Engineer: The target is a dienelactone hydrolase family protein from unclassified Nocardioides.

Target sequence: MAEIVLFHHAGGLTEGVLDFAEKLRIVGHTVHTPDLFEGHTFADVEEGVAWAQARAGEDERVFADRAKAFVATLPTTELVYGGMSMGCARAAERVIYGEGALAAFFLYGAVDPAWWDKKWPADVPAEAHVTEEDPWRELEAEEGFVKGIAKAELFTYPGTGHLFLEPGHPDYDEELAHIVTSSIIDFLDEV

Starting minibinder: MSEIFEELKQELRQRKQEIVKKNDNPEEKKRKMIEVMRYIKRAAKEKLSPKDSNKFRRLFFLYLV

Here is the predicted structure of the unmutated complex.
């Protein structure tokens, strides 16, 4: 079973993020959910984005540094990293600049590893999950994801939602949430 | 960092804050956020060096979605 570090979206460490983490714990994984927002949560994710930008205006590395510091407290480096939207960058950064990463999974979007100064480790598989008509979708980033990560897999689904695993959010899609969660569990079984 | 990098960063920050301050409608807020982010992403790609554009993308992706 895997030891996972899951980085939350711009809403903060919401009940929806904790709910997803619990689904992975139930099947036997250890899941860490560091709170990069120090207890602040935003039902309206756009307000979370603006709040985070104001904090980053004073220290643009504040969330990246919190993510790095949290991972440094763990007794192992053999970790799987998960990211949700904004948190995808935290996950990718830990894979690229850290050591020992076993795999990564990305929800609500993909990253282009060329955005960083160091290459993605060739042996580290990654998968990303996005809806076809997600208004936040960045096709150029997805292209970079599949070209820049040797063991990348991009999954697209019919739909228009961004935060489709987030219960209580207008984008929540229960059927899609089950499908994507099952895919991630299968991915983790192969780690 | 270049003067253009800092100008784009500040413009993005200002526009995000104005959208939240001036709008109560969640769908309108979302639509305007996406428009600003697409505009700033295009401007960064056009006006910044490849290295600075990649750095802006890391900051843009990290704090903006």
């Amino acid at each position: 079973m895997a030891e996972i570090v899951l980085f939350h979206h711009a809403g903060g460490l919401t009940e929806g993020v904790l709910d997803f983490a619990e689904k992975l714990r139930i099947v036997g994984h250890t899941v860490h959910t560091p709170d990069l927002f120090e207890g602040h949560t935003f039902a309206d994710v756009e307000e979370g984005v603006a709040w985070a930008q104001a904090r980053a205006g004073e220290d643009e590395r504040v969330f990246a540094d919190r993510a790095k510091a949290f991972v440094a407290t763990l007794p192992t480096t053999e970790l799987v990293y998960g990211g949700m939207s904004m948190g995808c960058a935290r996950a990718a950064e830990r894979v690229i600049y850290g050591e020992g990463a076993l795999a990564a999974f990305f929800l609500y979007g993909a990253v282009d590893p060329a955005w960083w100064d160091k290459k993605w480790p060739a042996d580290v598989p990654a998968e990303a999950h996005v809806t076809e008509e997600d208004p936040w979708r960045e096709l150029e980033a997805e292209e970079g994801f599949v070209k820049g990560i040797a063991k990348a897999e991009l999954f697209t689904y019919p739909g228009t939602g961004h935060l489709f695993l987030e219960p209580g959010h207008p984008d929540y899609d229960e059927e899609l949430a089950h499908i994507v969660t099952s895919s991630i569990i299968d991915f983790l079984d192969e780690v | 960092m270049s003067e253009i990098f800092e100008e784009l960063k500040q413009e993005l920050r200002q526009r995000k804050q104005e959208i939240v301050k001036k709008n109560d409608n969640p769908e309108e807020k979302k639509r305007k956020m996406i428009e600003v982010m697409r505009y700033i992403k295009r401007a960064a790609k056009e006006k910044l060096s490849p290295k600075d554009s990649n750095k802006f993308r890391r900051l843009f992706f990290l704090y903006l979605v």

All structures here are computed, and every binding change reflects a prediction of the interface rather than a measurement.

The first step is N54L/R57P/F61Y. Binder N54 hydrogen-bonds to the target's A114 backbone, R57 pairs with target E138, both lie against target W115, and F61 grazes E138. What is the predicted consequence?

Analyst: Greatly reduced binding, with no reliable pose. Proline probably disrupts the binder's third helix while removing a salt bridge, though the mutations cannot be judged separately. The starting design remains the parent.

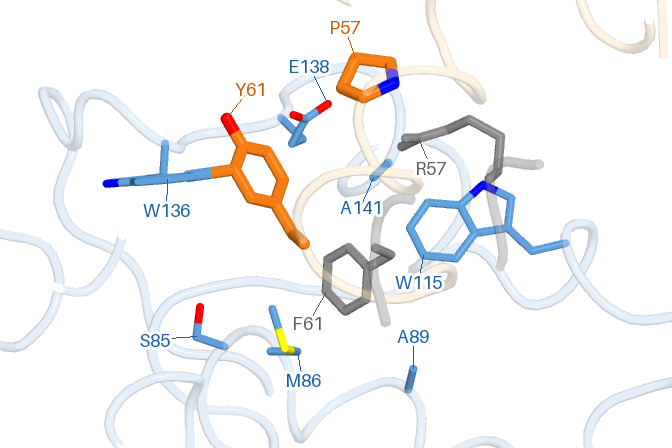
Binder F61Y and R57P near target W115, W136 and E138, with old side chains gray, new ones orange and target residues blue. The close-ups each come from a single predicted structure, whose polar contacts are dashed; the description keeps to bonds found in a majority of the models.

Engineer: Suppose the parent acquires V20I/R38K. V20, in the first helix, rests on target E47 and A50; R38, in the second, hydrogen-bonds to the target's P135 backbone. Which way would binding move?

Analyst: Downward, by the prediction. I20 adds contact with target E46, but K38 only brushes P135. Lysine may be too short to keep arginine's hydrogen bond. Binder R13 and Y63 also lose some packing.

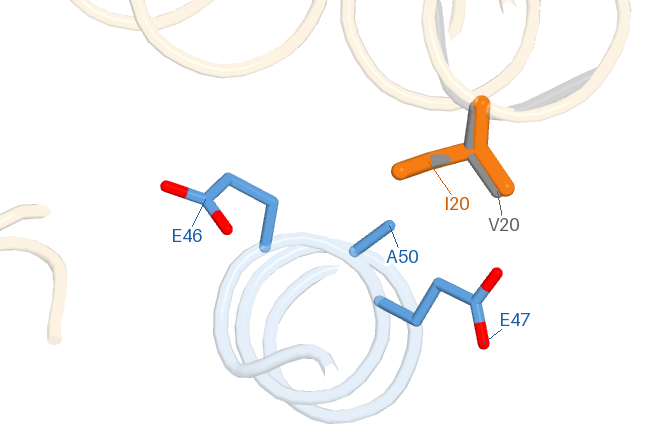
Binder V20I beside target E46, E47 and A50.

Engineer: Is R13Q/Y63F an upgrade or a downgrade? Binder R13 lies against target Q53 and G57, and Y63 against target A56 and F63.

Analyst: A predicted downgrade. Q13 makes no lasting contact, and the new phenylalanine only skims target V49 and M86. Binder N54 loses its hydrogen bond and R58 its salt bridge to target D117. Weaker packing at the mutated sites may loosen the wider interface.

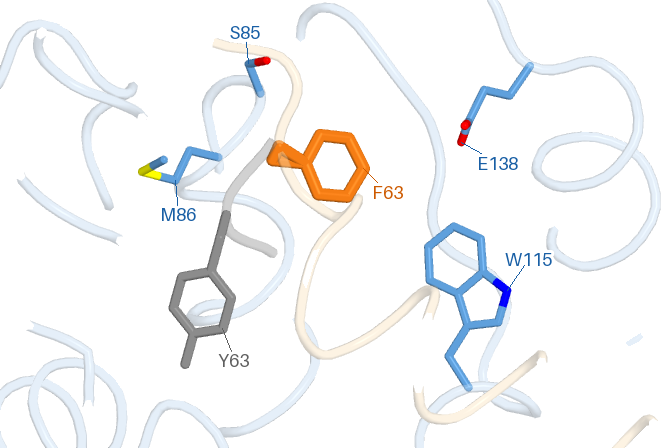
Binder Y63F with target S85, M86, W115 and E138, the old binder superposed on the new pose.

Engineer: N54Y/R57T changes two binder residues that touch target W115 and bond to A114 and E138, respectively. How would you summarise its effect?

Analyst: Sharply reduced binding is expected, and no convincing pose emerges. Tyrosine lacks asparagine's compact amide, and threonine has neither arginine's reach nor its charge, so both polar anchors are probably lost.

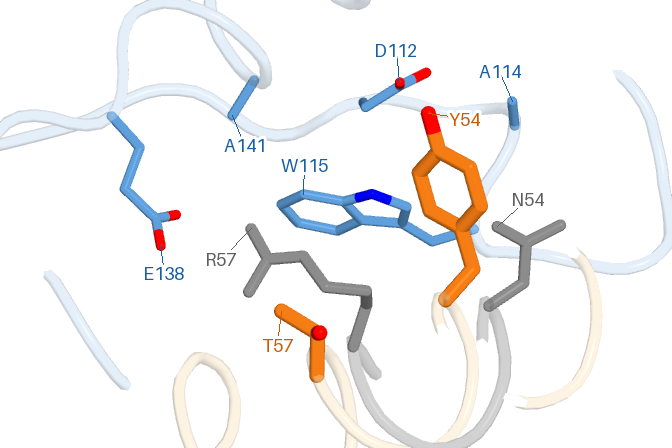
Binder N54Y and R57T near target A114, W115 and E138, overlaid on the parent's pose.

Engineer: What if the parent takes V20N/Y63N/V65Y? V20 touches target E47 and A50, Y63 touches target A56 and F63, and the terminal V65 sits against target W136 and H162.

Analyst: Predicted binding falls steeply, leaving the placement uncertain. The asparagines give up nonpolar surface, and tyrosine may be too bulky at the tip.

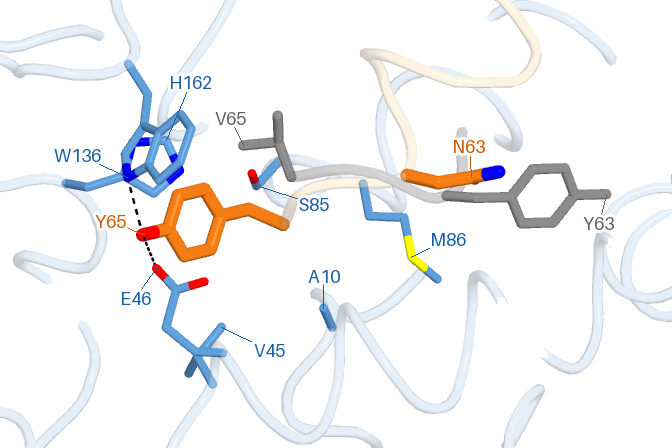
Binder V65Y and Y63N near target M86, W136 and H162.

Engineer: Would F61K/Y63Q be an upgrade? F61 has only its faint contact with target E138, while Y63 leans on target A56 and F63.

Analyst: It is modelled as a downgrade. K61 settles against target W115, and Q63 hydrogen-bonds to target Q53 and E60. However, binder N54 leaves W115 and R58 loses D117. The new polar contacts apparently fail to repay those losses and the missing aromatic rings.

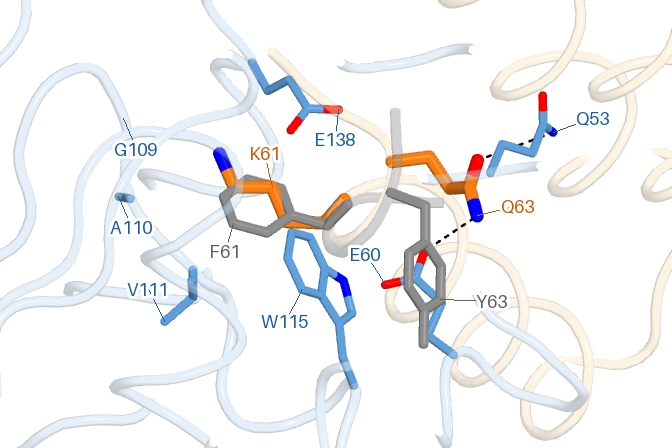
Binder Y63Q and F61K with target Q53, E60 and W115.

Engineer: What follows from F60K/Y63V/V65Y? Binder F60 has no consistent target contact; Y63 meets target A56 and F63, and V65 meets W136 and H162.

Analyst: Much weaker predicted binding, without a dependable pose. Tyrosine at the tip again accompanies a large drop, but never alone. F60 might also support the binder's own core, where lysine would fit poorly.

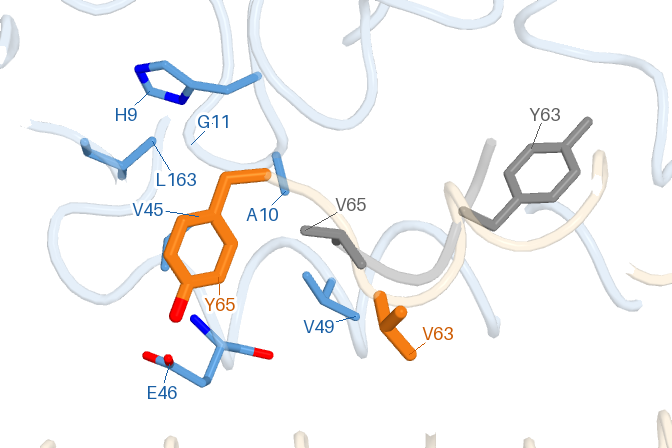
Binder V65Y and Y63V near target H9, A10, V45 and V49, placed on the parent's pose.

Engineer: Where would Q17P/M33A/F61M take binding? Q17 and F61 lightly touch target A54 and E138, respectively, while M33, in the second helix, presses on target E46 and W136.

Analyst: Far downward, in the prediction, and the complex is poorly defined. Proline likely distorts the first helix, and alanine cannot fill methionine's space. Either could obscure whatever F61M does.

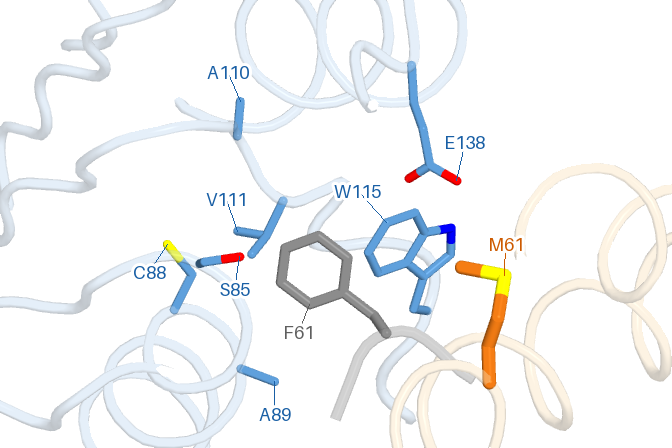
Binder F61M near target C88, A89, V111 and W115, overlaid on the parent's pose.

Engineer: Upgrade or downgrade for R57E/L64V? R57 contacts target W115 and E138; L64, in the binder's tail, brushes target V49, M86 and W136.

Analyst: A large computed downgrade, with no trustworthy pose. Glutamate would face the negative E138 that arginine attracts. Repulsion is the natural suspect, although L64V may contribute.

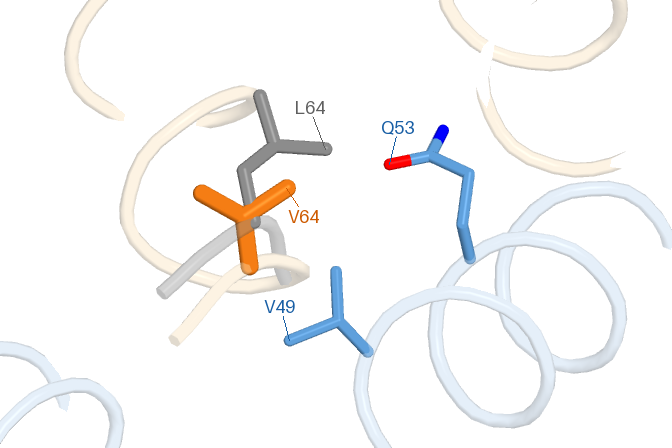
Binder L64V beside target V49 and Q53.

Engineer: Summarise K45Y/N54L/L62Q. Binder K45 forms a salt bridge with target E140, N54 engages target A114 and W115, and L62 rests on target A89.

Analyst: Binding is predicted to be greatly reduced, and no clear docking results. The mutations remove a positive charge, a hydrogen-bonding amide and a hydrophobic side chain, each plausibly suited to its partner.

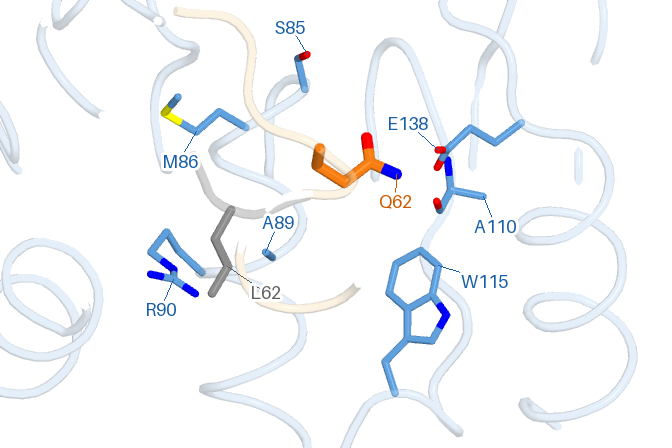
Binder L62Q near target M86, A89 and R90, placed on the parent's pose.

Engineer: Imagine the parent with L59K/L62W/V65N. L59 lies against target E60, L62 against A89, and V65 against W136 and H162. Which direction?

Analyst: Steeply downward, the prediction suggests, with the pose unresolved. Lysine could in principle pair with E60, but tryptophan may crowd its site, and asparagine makes a nonpolar tip polar.

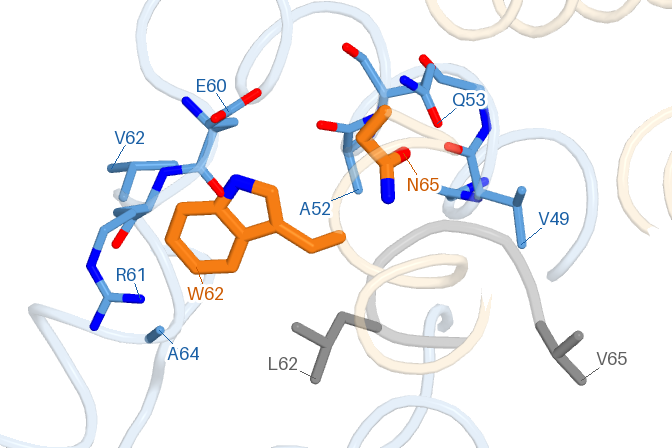
Binder L62W and V65N near target V49, Q53 and E60, superposed on the parent's pose.

Engineer: How does R57S/L59Q compare with the parent, where R57 holds target W115 and E138, and L59 touches target E60?

Analyst: It is an expected downgrade. S57 still contacts W115 but loses the salt bridge, Q59 scarcely reaches E60, and binder Y63 leaves target A56. This suggests that touching W115 does not replace arginine's charge.

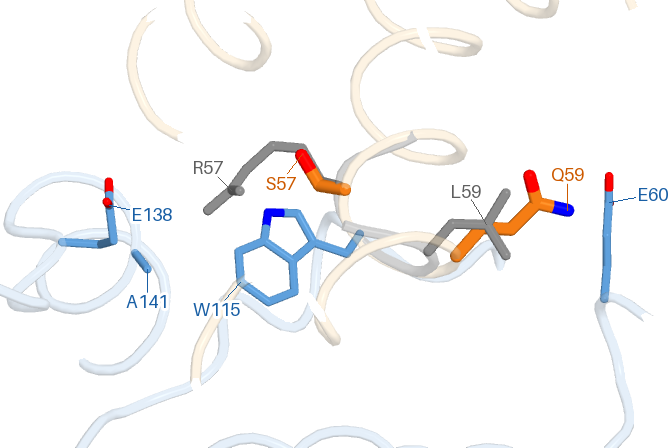
Binder R57S and L59Q with target E60, W115 and E138.

Engineer: What is the consequence of K16N/K30R/K41L? K16 lies along target V49 and Q53, K30 touches target E46, and K41 forms a salt bridge with target E138.

Analyst: Greatly enhanced predicted binding, so this becomes the parent. N16 hydrogen-bonds to Q53. R30 forms salt bridges with target E46 and D171 and packs against E46 and W136, while binder M33 gains target V49. Arginine's broad, charged end plausibly suits an acidic site beside an aromatic ring, though no mutation is isolated. The gain comes despite L41 giving up the salt bridge, L62 leaving target A89 and Y63 leaving A56.

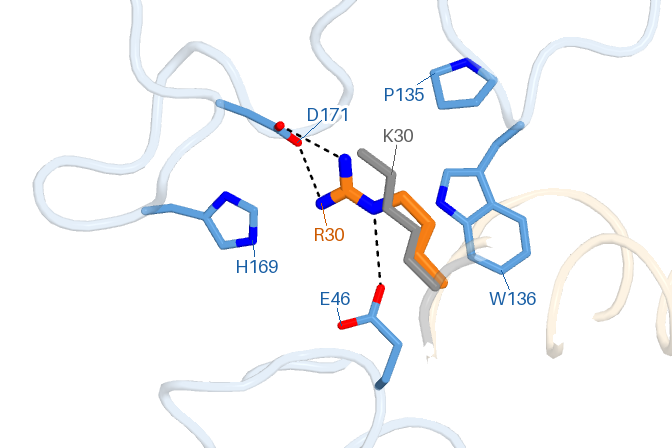
Binder K30R with target E46, W136 and D171.

Engineer: Suppose this parent acquires R30T/R57F/L62I. R30 engages target E46, W136 and D171, R57 engages W115 and E138, and L62 now lacks a stable partner. Where does binding go?

Analyst: Sharply downward, as modelled. The binder shifts, T30 and F57 keep no regular contact, and I62 merely grazes target M86. Binder N54 also loses its hydrogen bond to A114. Removing both arginines probably releases the acidic patches that position the binder.

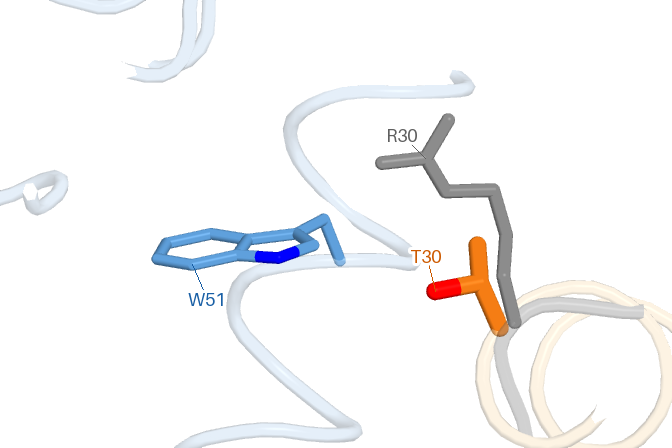
Binder R30T with target W51, the old binder superposed on the new pose.

Engineer: Is R13F/V65P an upgrade or a downgrade? In this parent, R13 lies on target Q53 and A54. V65 touches target V49 and W136, and its backbone hydrogen-bonds to S85.

Analyst: A predicted upgrade, and the new parent, retaining K16N/K30R/K41L. F13 covers target Q53, A56 and G57. P65 nestles among target V45, V49, W136 and H162, with a backbone-to-backbone hydrogen bond to A10. Binder Q17, R57 and F61 gain target A50, E140 and C88, respectively, while a few other contacts fade.

A flat ring likely suits the small alanine and glycine, and proline may stiffen the tail, where it has no helix to interrupt. The two mutations share the credit.

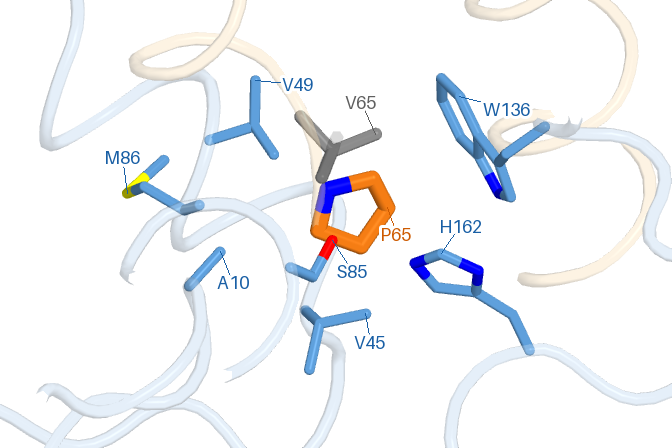
Binder V65P among target A10, V45, V49, W136 and H162.

Engineer: And Q17L/K29Y/Y63W? Q17 touches target A50 and hydrogen-bonds to its backbone. K29 pairs with target D44 and E47 and rests on E46, while Y63 now only skims target V49 and Q53.

Analyst: Reduced binding is predicted. L17 loses the hydrogen bond, Y29 lies on E46 and E47 without salt bridges, and W63 makes only glancing contacts, extending to target M86 and W136. The extra bulk seems a poor trade for the polar interactions.

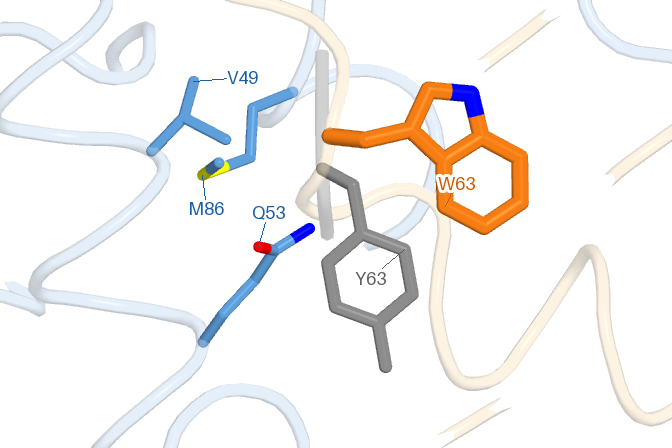
Binder Y63W beside target V49, Q53 and M86.

Engineer: Which design comes out best overall?

Analyst: The one carrying R13F/K16N/K30R/K41L/V65P. Its predicted binding is far better than the starting design's, with a confidently modelled interface.

Final sequence: MSEIFEELKQELFQRNQEIVKKNDNPEEKRRKMIEVMRYILRAAKEKLSPKDSNKFRRLFFLYLP

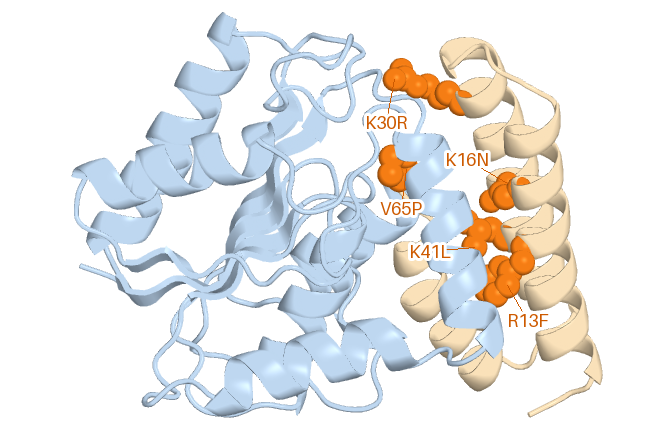
The whole final complex, with the target pale blue, the binder pale orange and side chains that differ from the start as orange spheres.

Engineer: What does this target want from a binder?

Analyst: The predictions favor positive side chains facing its acidic patches: binder K29 at D44 and E47, R30 at E46 and D171, R57 at E138 and E140, and R58 at D117. Every variant replacing R57 fares worse, whereas K41's charge appears dispensable. They also favor hydrogen bonds from binder N16 to target Q53, and from Q17, R38 and N54 to the target backbone.

For packing, they favor an aromatic F13 over target A56 and G57, M33 against E46 and V49, F61 by W115, and a compact P65 beside W136 and H162. Binder Y63 seems worth keeping too, though its faint contacts do not explain why.

They disfavor proline within helices, a negative charge at binder position 57, hydrophobic replacements for N54, and tyrosine or asparagine at the tip. Because the mutations always come in groups, each of these preferences remains an inference.